# Side-chain fit in a nanobody against RsfS

The target is RsfS, a bacterial ribosomal silencing factor, here from Eubacteriales, and the binder is a nanobody of 118 residues. All structures are models, and every verdict on binding is a prediction drawn from them, not a measurement.

Target sequence: MNEKELSKKITGALIDKKGVDIVEIHVGSLTTLADYFILATGTSDRHMQTLADSVEEKMDEVGIAPRNNEERKNTSWILLDYGDVVVNIFDEDSRKLYNLERLWADGDIVRIEELIKEHDN

Starting design: QVQLQESGGGLVQAGGSLRLSCAASGYTGSFAIQGWYRQAPGKEREFVAAILDSGRTGYADSVKGRFTISRDNAKNTVYLQMNSLKPEDTAVYYCAAITWRGSLNVYWGQGTQVTVSS

Here is the predicted structure of the unmutated complex.
């Protein structure tokens, strides 16, 4: 499974659990850390955990576990490291504080707004 | 085991300059992000500037054009050059470093006070 397919599966999992402000940043030309960063905002500690659980469940269906080997309790920023794709789930305050979109602004940024609006019809 | 030590804070008149330093120890890899944040009394900590592993930089709008972040990899030290200082820049300045590999870790220094008098 290539990094684009991974990103699509992950963003789908975030959409399924109503993640807020879902953004994909193509960073492969900007850093060696990953090809894609995916950002999402949760509206509560429980919502953030639900988003993370959804991603892990979808990735487990294809036999891929996160590479990070410890789950530290952090109620403001959850990171799931899938190698070529790194998932970042924030609360609203941490989203602003760390400001990853500004730091990697030269990357190709895709906002996942079309899928969020499909319920209008 | 990772330790960040800020230095270079102090009292300075408006219009003046200061250079903050943040020396890192206890880490042998590269940080994904190193940056400066600040907190004035009674306010939330806010982003000031950051530098990526690639060397790219980002700044808050309130400091863009006046502050410059830089890094000396040989010394494991990040700098914040602060020019044209204003009373509104008065705060405790914190150095932060972020790692991704293995696990998410956010490391903070103890802070250095910057006071800008009118």
């Amino acid at each position: 499974m290539n990094e684009k397919e991974l990103s699509k599966k992950i963003t789908g999992a975030l959409i399924d659990k109503k993640g807020v402000d879902i953004v994909e940043i193509h960073v492969g030309s900007l850093t060696t850390l990953a090809d894609y960063f995916i950002l999402a905002t949760g509206t509560s500690d429980r919502h953030m955990q639900t988003l993370a659980d959804s991603v892990e469940e979808k990735m487990d269906e294809v036999g891929i576990a996160p590479r990070n080997n410890e789950e530290r309790k952090n109620t403001s920023w959850i990171l799931l490291d899938y190698g070529d794709v790194v998932v970042n789930i924030f609360d609203e305050d941490s989203r602003k504080l760390y400001n990853l979109e500004r730091l990697w602004a030269d990357g190709d940024i895709v906002r996942i707004e079309e899928l969020i609006k499909e319920h209008d019809n | 085991q990772v330790q960040l030590q800020e230095s270079g804070g102090g009292l300075v008149q408006a219009g003046g300059s200061l250079r903050l330093s943040c020396a890192a120890s206890g880490y042998t890899g590269s940080f994904a992000i190193q940056g400066w944040y600040r907190q004035a009394p009674g306010k939330e900590r806010e982003f000031v500037a950051a530098i990526l592993d690639s060397g790219r930089t980002g700044y808050a709008d309130s400091v863009k054009g006046r502050f410059t972040i830089s890094r000396d990899n040989a010394k494991n030290t990040v700098y914040l050059q602060m020019n044209s200082l204003k009373p509104e820049d008065t705060a405790v300045y914190y150095c932060a470093a972020i790692t991704w590999r293995g696990s998410l870790n956010v490391y903070w220094g103890q802070g250095t006070q910057v006071t800008v008098s009118s």

Residues are numbered sequentially along each chain, not by an antibody convention.

In the starting design, the binder's CDR3 lies across a hydrophobic patch on the target's strands. Its Trp100 meets the target's Leu33, Phe37, Trp77 and Leu79, its Leu104 rests on Trp77 and Leu79, and its Ile98 and Val106 touch Trp77 and the helical Tyr98. Ile33 in CDR1 and Leu52 in CDR2 cover the target's helical Leu103 and Trp104.

Polar contacts border this core. The binder's Asp53 and Ser54 hydrogen-bond to the target loop bearing Leu30 and Thr31, while its Arg56 and Asp61 form salt bridges with the target's Asp106 and Arg102, respectively. Each variant is made from the running best and compared with it.

## 1. V106L

Replacing valine with leucine in CDR3 has a strongly negative predicted effect. The binder's Val106 sits against the target's Trp77 and Tyr98, but with leucine the model finds no reliable binding arrangement, so there are no new contacts to examine. Leucine branches farther from the backbone than valine, and that shape may fit poorly beside these aromatic rings. The starting design remains the running best.

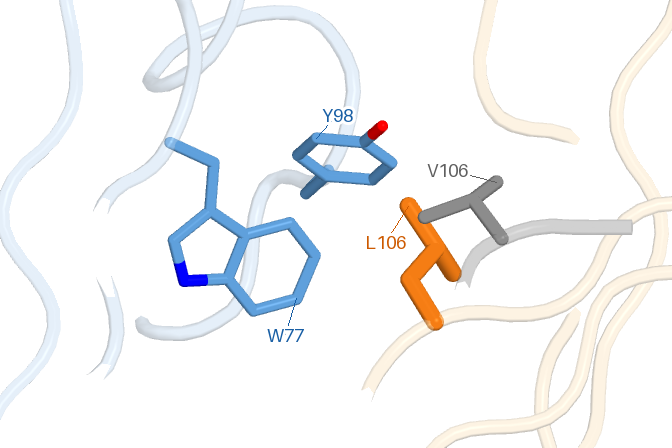
V106L beside the target's Trp77 and Tyr98, with the old side chain in gray, the new one in orange and target residues in blue. In every panel, a dashed line is a polar contact in that particular model; a bond that most other predictions lack is treated as absent in the text.

## 2. L104M

With methionine at CDR3 position 104, predicted affinity falls sharply. The original leucine lies on the target's Trp77 and Leu79, whereas the variant cannot be placed on the target with confidence. Methionine is also hydrophobic, but it is longer, unbranched and more flexible, which suggests that this site needs a particular shape as well. Leucine stays.

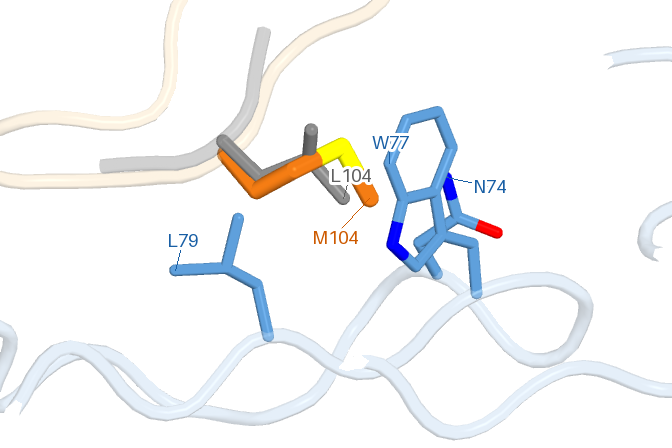
L104M with the target's Asn74, Trp77 and Leu79.

## 3. L104Y

Tyrosine at the same position also brings a large fall in predicted affinity. Again the model yields no dependable complex to set against leucine's contacts with the target's Trp77 and Leu79. A tyrosine could in principle stack on a tryptophan, but its rigid ring may need more room than this site offers. The edit is dropped.

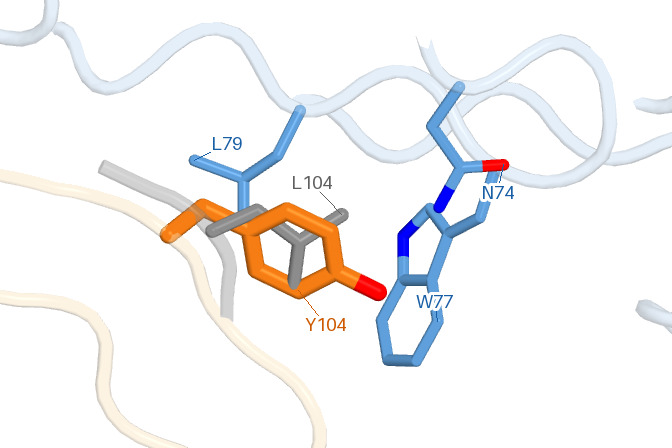
L104Y with the target's Asn74, Trp77 and Leu79.

## 4. R56H

Exchanging arginine for histidine in CDR2 raises predicted affinity. Arg56 touches the target's Leu30 and Asp106 and forms a salt bridge with the latter. His56 still touches both, without the salt bridge.

Elsewhere, the binder's Tyr37 reaches the target's Tyr98, its Phe47 leaves Leu103, and its Tyr59 loses a backbone hydrogen bond to Arg102. The binder's Lys64 also moves away from the like-charged Arg102. A compact ring may suit this spot better than a long, mobile arginine, though these wider shifts leave the cause uncertain. R56H joins the running best.

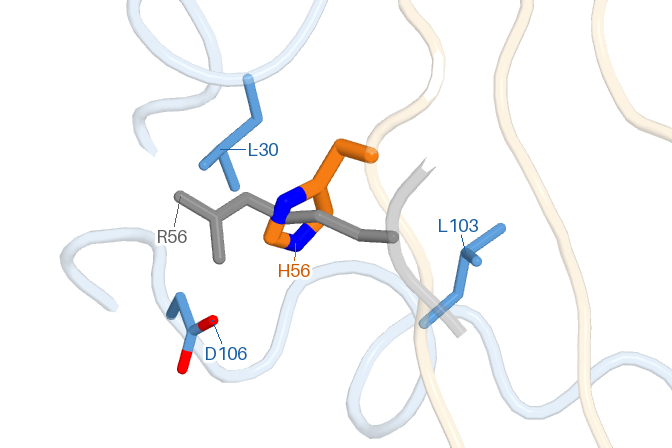
R56H with the target's Leu30, Leu103 and Asp106.

## 5. L104V

Shortening CDR3's Leu104 to valine has a negative predicted effect. Valine still contacts the target's Trp77 and Leu79 and adds a backbone hydrogen bond to Asn74, while the binder's Gly102 gains one to the target's Asn68. The shorter side chain may cover the hydrophobic patch less fully in this design, but the contacts alone do not account for the decline. Leucine is retained.

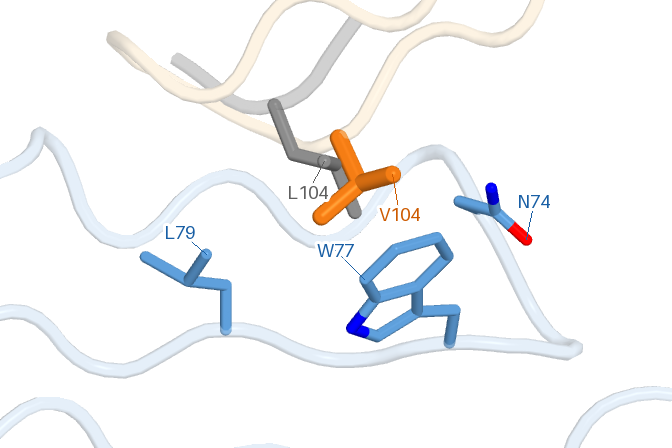
L104V with the target's Asn74, Trp77 and Leu79.

## 6. T57A

Predicted affinity rises when Thr57 in CDR2 becomes alanine. Both residues only graze the target's Leu103, and the new contact lies elsewhere, between the binder's Ala32 and the target's Leu33. Trimming the threonine may let the neighboring loops settle differently, though nothing at position 57 itself explains the gain. The running best now carries R56H and T57A.

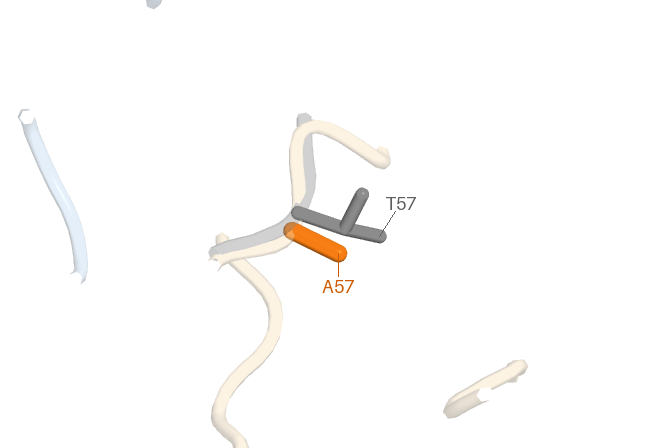
T57A, with no target residue near enough to be drawn.

## 7. L104V

On the design that includes Ala57, valine at position 104 makes predicted affinity fall steeply. Like leucine, it touches the target's Trp77 and Leu79, but the surrounding loop contacts change. The binder's Gly102 loses its main-chain hydrogen bond with the target's Asn69, and its Trp100 trades contact with Asp81 for contact with Trp77. The cost may therefore come from how CDR3 as a whole is seated. The running best is unchanged.

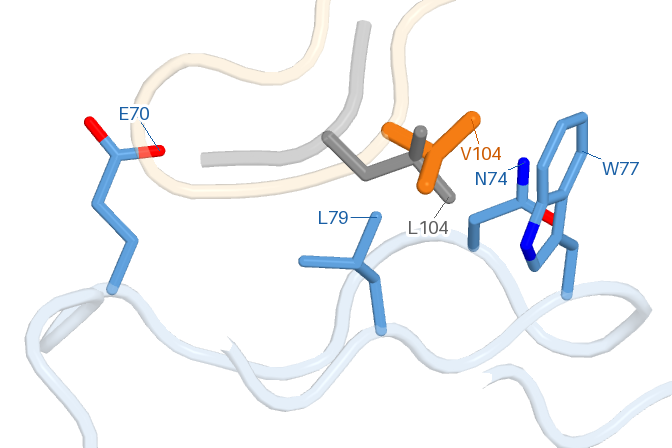
L104V with the target's Glu70, Asn74, Trp77 and Leu79.

## 8. S54W

For tryptophan in place of CDR2's Ser54, the predicted effect is negative. The hydrogen bond to the backbone of the target's Leu30 survives, and the new ring reaches Thr31, Leu33 and Trp104. The binder's His56 also gains a hydrogen bond to the target's Leu103 backbone.

In exchange, His56 leaves Leu30, the binder's Asp53 loses its hydrogen bond to Thr31, and its Ala32 parts from Leu33. The bulky ring seems to make its contacts at its neighbors' expense, and serine is kept.

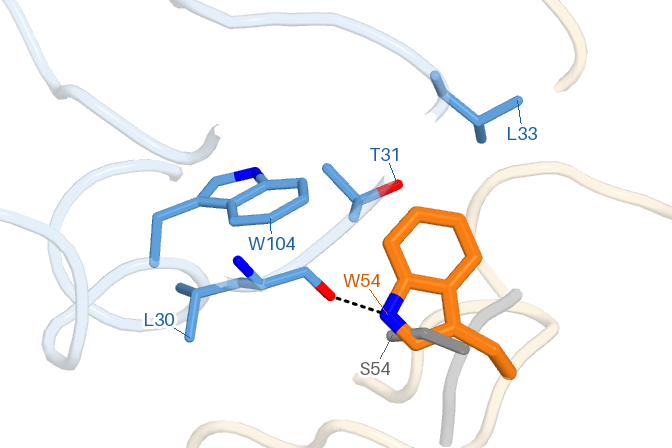
S54W with the target's Leu30, Thr31, Leu33 and Trp104.

## 9. L52W

Enlarging Leu52 in CDR2 to tryptophan lowers predicted affinity. Leucine meets the target's Leu103 and Trp104, and tryptophan extends this to Val27, Leu30, Thr31 and Phe37. The binder's Asp53, Ser54 and Trp100 pick up contacts too.

However, its Ala32 separates from the target's Leu33, and its Ile98 from Tyr98. One reading is that the large ring acts as a wedge, touching more of the target locally while disturbing the fit of the other loops. The edit is set aside.

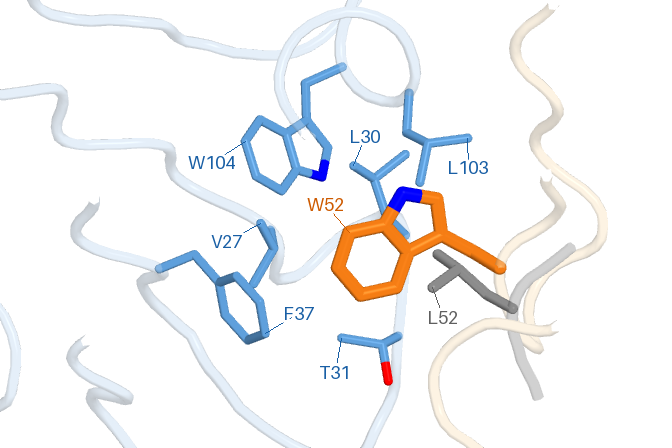
L52W with the target's Val27, Leu30, Thr31, Phe37, Leu103 and Trp104.

## 10. V106I

Isoleucine at CDR3 position 106 leaves predicted affinity about the same. It touches the target's Trp77 and Tyr98, just as valine does. Both branch at the beta carbon, next to the backbone, unlike the leucine that fared badly in the starting design. Branching may thus matter more here than an extra carbon, although the two edits were made on different backgrounds. Valine stays.

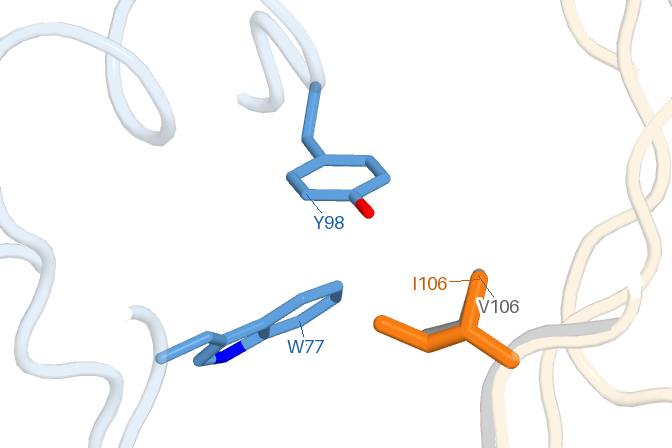
V106I with the target's Trp77 and Tyr98.

## 11. Y59D

The predicted effect of changing CDR2's Tyr59 to aspartate is essentially neutral. Tyrosine has only marginal contact with the target's Arg102 in the running best, and so does aspartate. A negative charge near an arginine looks attractive, but no salt bridge forms, perhaps because the short side chain cannot reach. The edit is not carried forward.

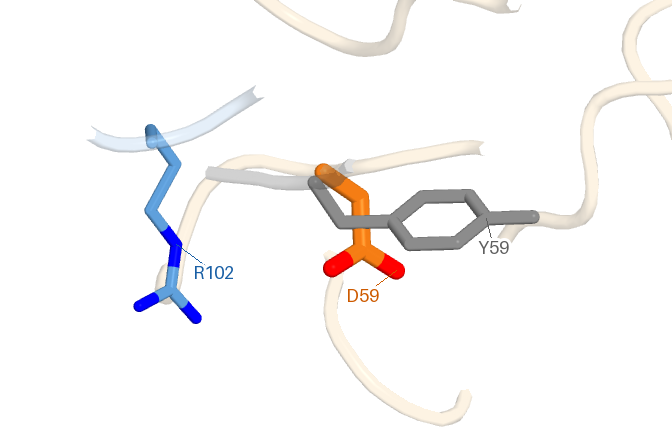
Y59D with the target's Arg102.

## 12. L104G

Predicted affinity falls a long way with glycine at CDR3 position 104. Leucine's contacts with the target's Trp77 and Leu79 vanish, and glycine makes no lasting contact of its own. The binder's Ala32, Ile98 and Trp100 also lose touch with the target's Leu33, Tyr98 and Asp81, respectively.

New contacts, from the binder's Asp53 to Thr32 and its Trp100 to Val86, apparently do not compensate. Glycine probably both uncovers the hydrophobic patch and loosens the loop. Leucine remains.

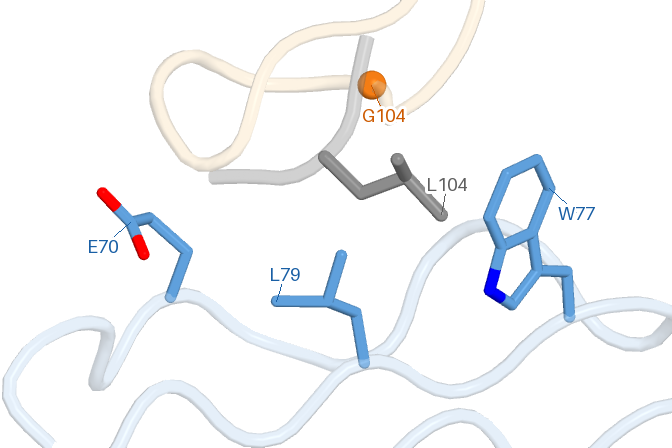
L104G with the target's Glu70, Trp77 and Leu79.

## 13. L52T

Threonine at CDR2 position 52 produces little change in predicted affinity. It preserves leucine's contacts with the target's Leu103 and Trp104, and the binder's His56 now touches Trp104 and hydrogen-bonds to the Leu103 backbone.

Against this, the binder's Asp53 and Gly102 lose their hydrogen bonds to the target's Thr31 and Asn69, and its Trp100 leaves Asp81. The gains and losses appear to cancel, and the running best stands.

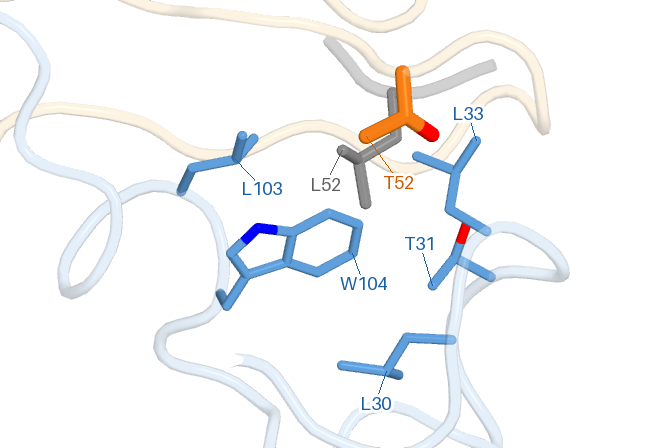
L52T with the target's Leu30, Thr31, Leu33, Leu103 and Trp104.

## 14. I33V

Trimming CDR1's Ile33 to valine causes predicted affinity to fall. Either side chain touches the target's Leu103, but with valine the binder's Ala32, Ile98 and Trp100 lose their respective contacts with the target's Leu33, Tyr98 and Asp81. Isoleucine's extra carbon may help brace CDR1 and CDR3 against the target. It is retained.

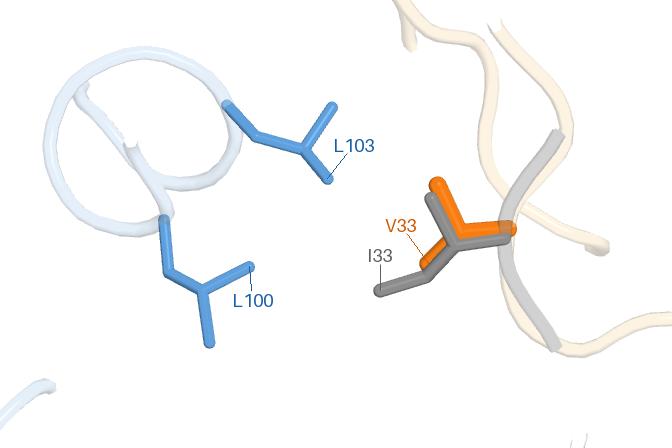
I33V with the target's Leu100 and Leu103.

## 15. L52V

With valine at CDR2 position 52, the predicted effect is strongly positive. Valine keeps the contacts with the target's Leu103 and Trp104 and adds Leu33. The binder's His56 gains contact with Trp104 and a hydrogen bond to the Leu103 backbone, while its Ala50 and Asp53 leave Leu103 and Leu33, respectively.

Threonine brings the same gains at His56, so these alone cannot explain the result. Valine has a similar shape but a methyl in place of the hydroxyl, and it spares the hydrogen bonds lost with threonine. Together with the tryptophan result, this suggests a site that prefers a small, wholly nonpolar side chain. L52V enters the running best.

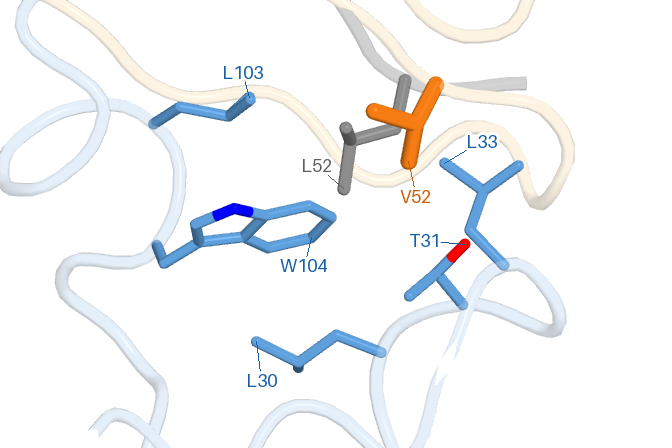
L52V with the target's Leu30, Thr31, Leu33, Leu103 and Trp104.

## 16. L104V

On the design that includes Val52, valine at position 104 leaves predicted affinity roughly level. Contact with the target's Trp77 and Leu79 persists, and this residue's backbone hydrogen bond switches from Glu70 to Asn74. The binder's Arg101 takes over from Gly102 in bonding to the target's Asn69 backbone, its Trp100 hydrogen-bonds to Asp81, and its Glu44 comes near the like-charged Asp93.

These replacement bonds may be why an edit that was costly on earlier backgrounds is tolerated here. It brings no clear gain, so leucine stays.

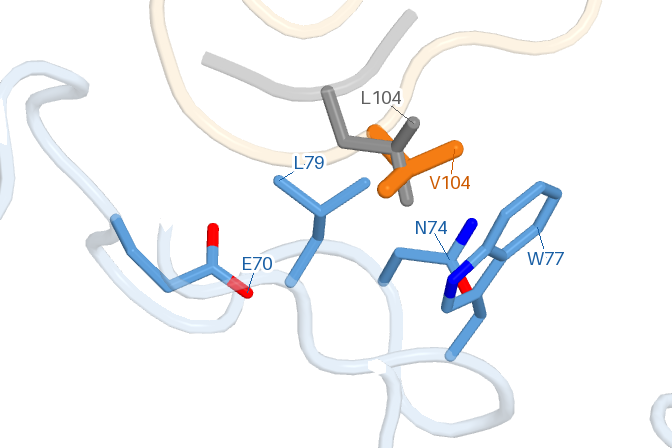
L104V with the target's Glu70, Asn74, Trp77 and Leu79.

## The resulting design

The overall best carries L52V, R56H and T57A, all in CDR2. Its predicted affinity is far above that of the starting design, and its interface is modelled with confidence.

Final design: QVQLQESGGGLVQAGGSLRLSCAASGYTGSFAIQGWYRQAPGKEREFVAAIVDSGHAGYADSVKGRFTISRDNAKNTVYLQMNSLKPEDTAVYYCAAITWRGSLNVYWGQGTQVTVSS

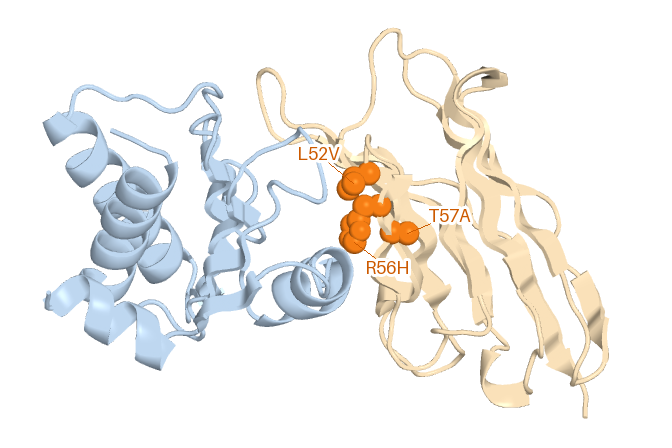
The whole final complex, with the target in pale blue, the binder in pale orange and the side chains that differ from the start as orange spheres.

## What this target wants from a binder

The predictions favor close-fitting hydrophobic side chains on two patches. Over the target's Trp77, Leu79 and Tyr98, they favor leucine at binder position 104 and a beta-branched valine or isoleucine at 106. The binder's Ile98 and Trp100, never edited, complete this part of the interface.

Around the target's Leu33, Leu103 and Trp104, the predictions favor a compact, nonpolar valine at binder position 52 and isoleucine at 33. Nearby they prefer serine at 54, histidine at 56 and alanine at 57. The final model also holds hydrogen bonds from the binder's Asp53 to the target's Thr31 and Thr32, and a salt bridge from its Asp61 to Arg102, though neither binder residue was varied.

The models argue against tryptophan at binder positions 52 and 54, valine at 33, leucine at 106, and methionine, tyrosine or glycine at 104, where valine is at best neutral. On this surface, they reward a side chain that fits its site and preserves its neighbors' contacts over one that simply touches more of the target.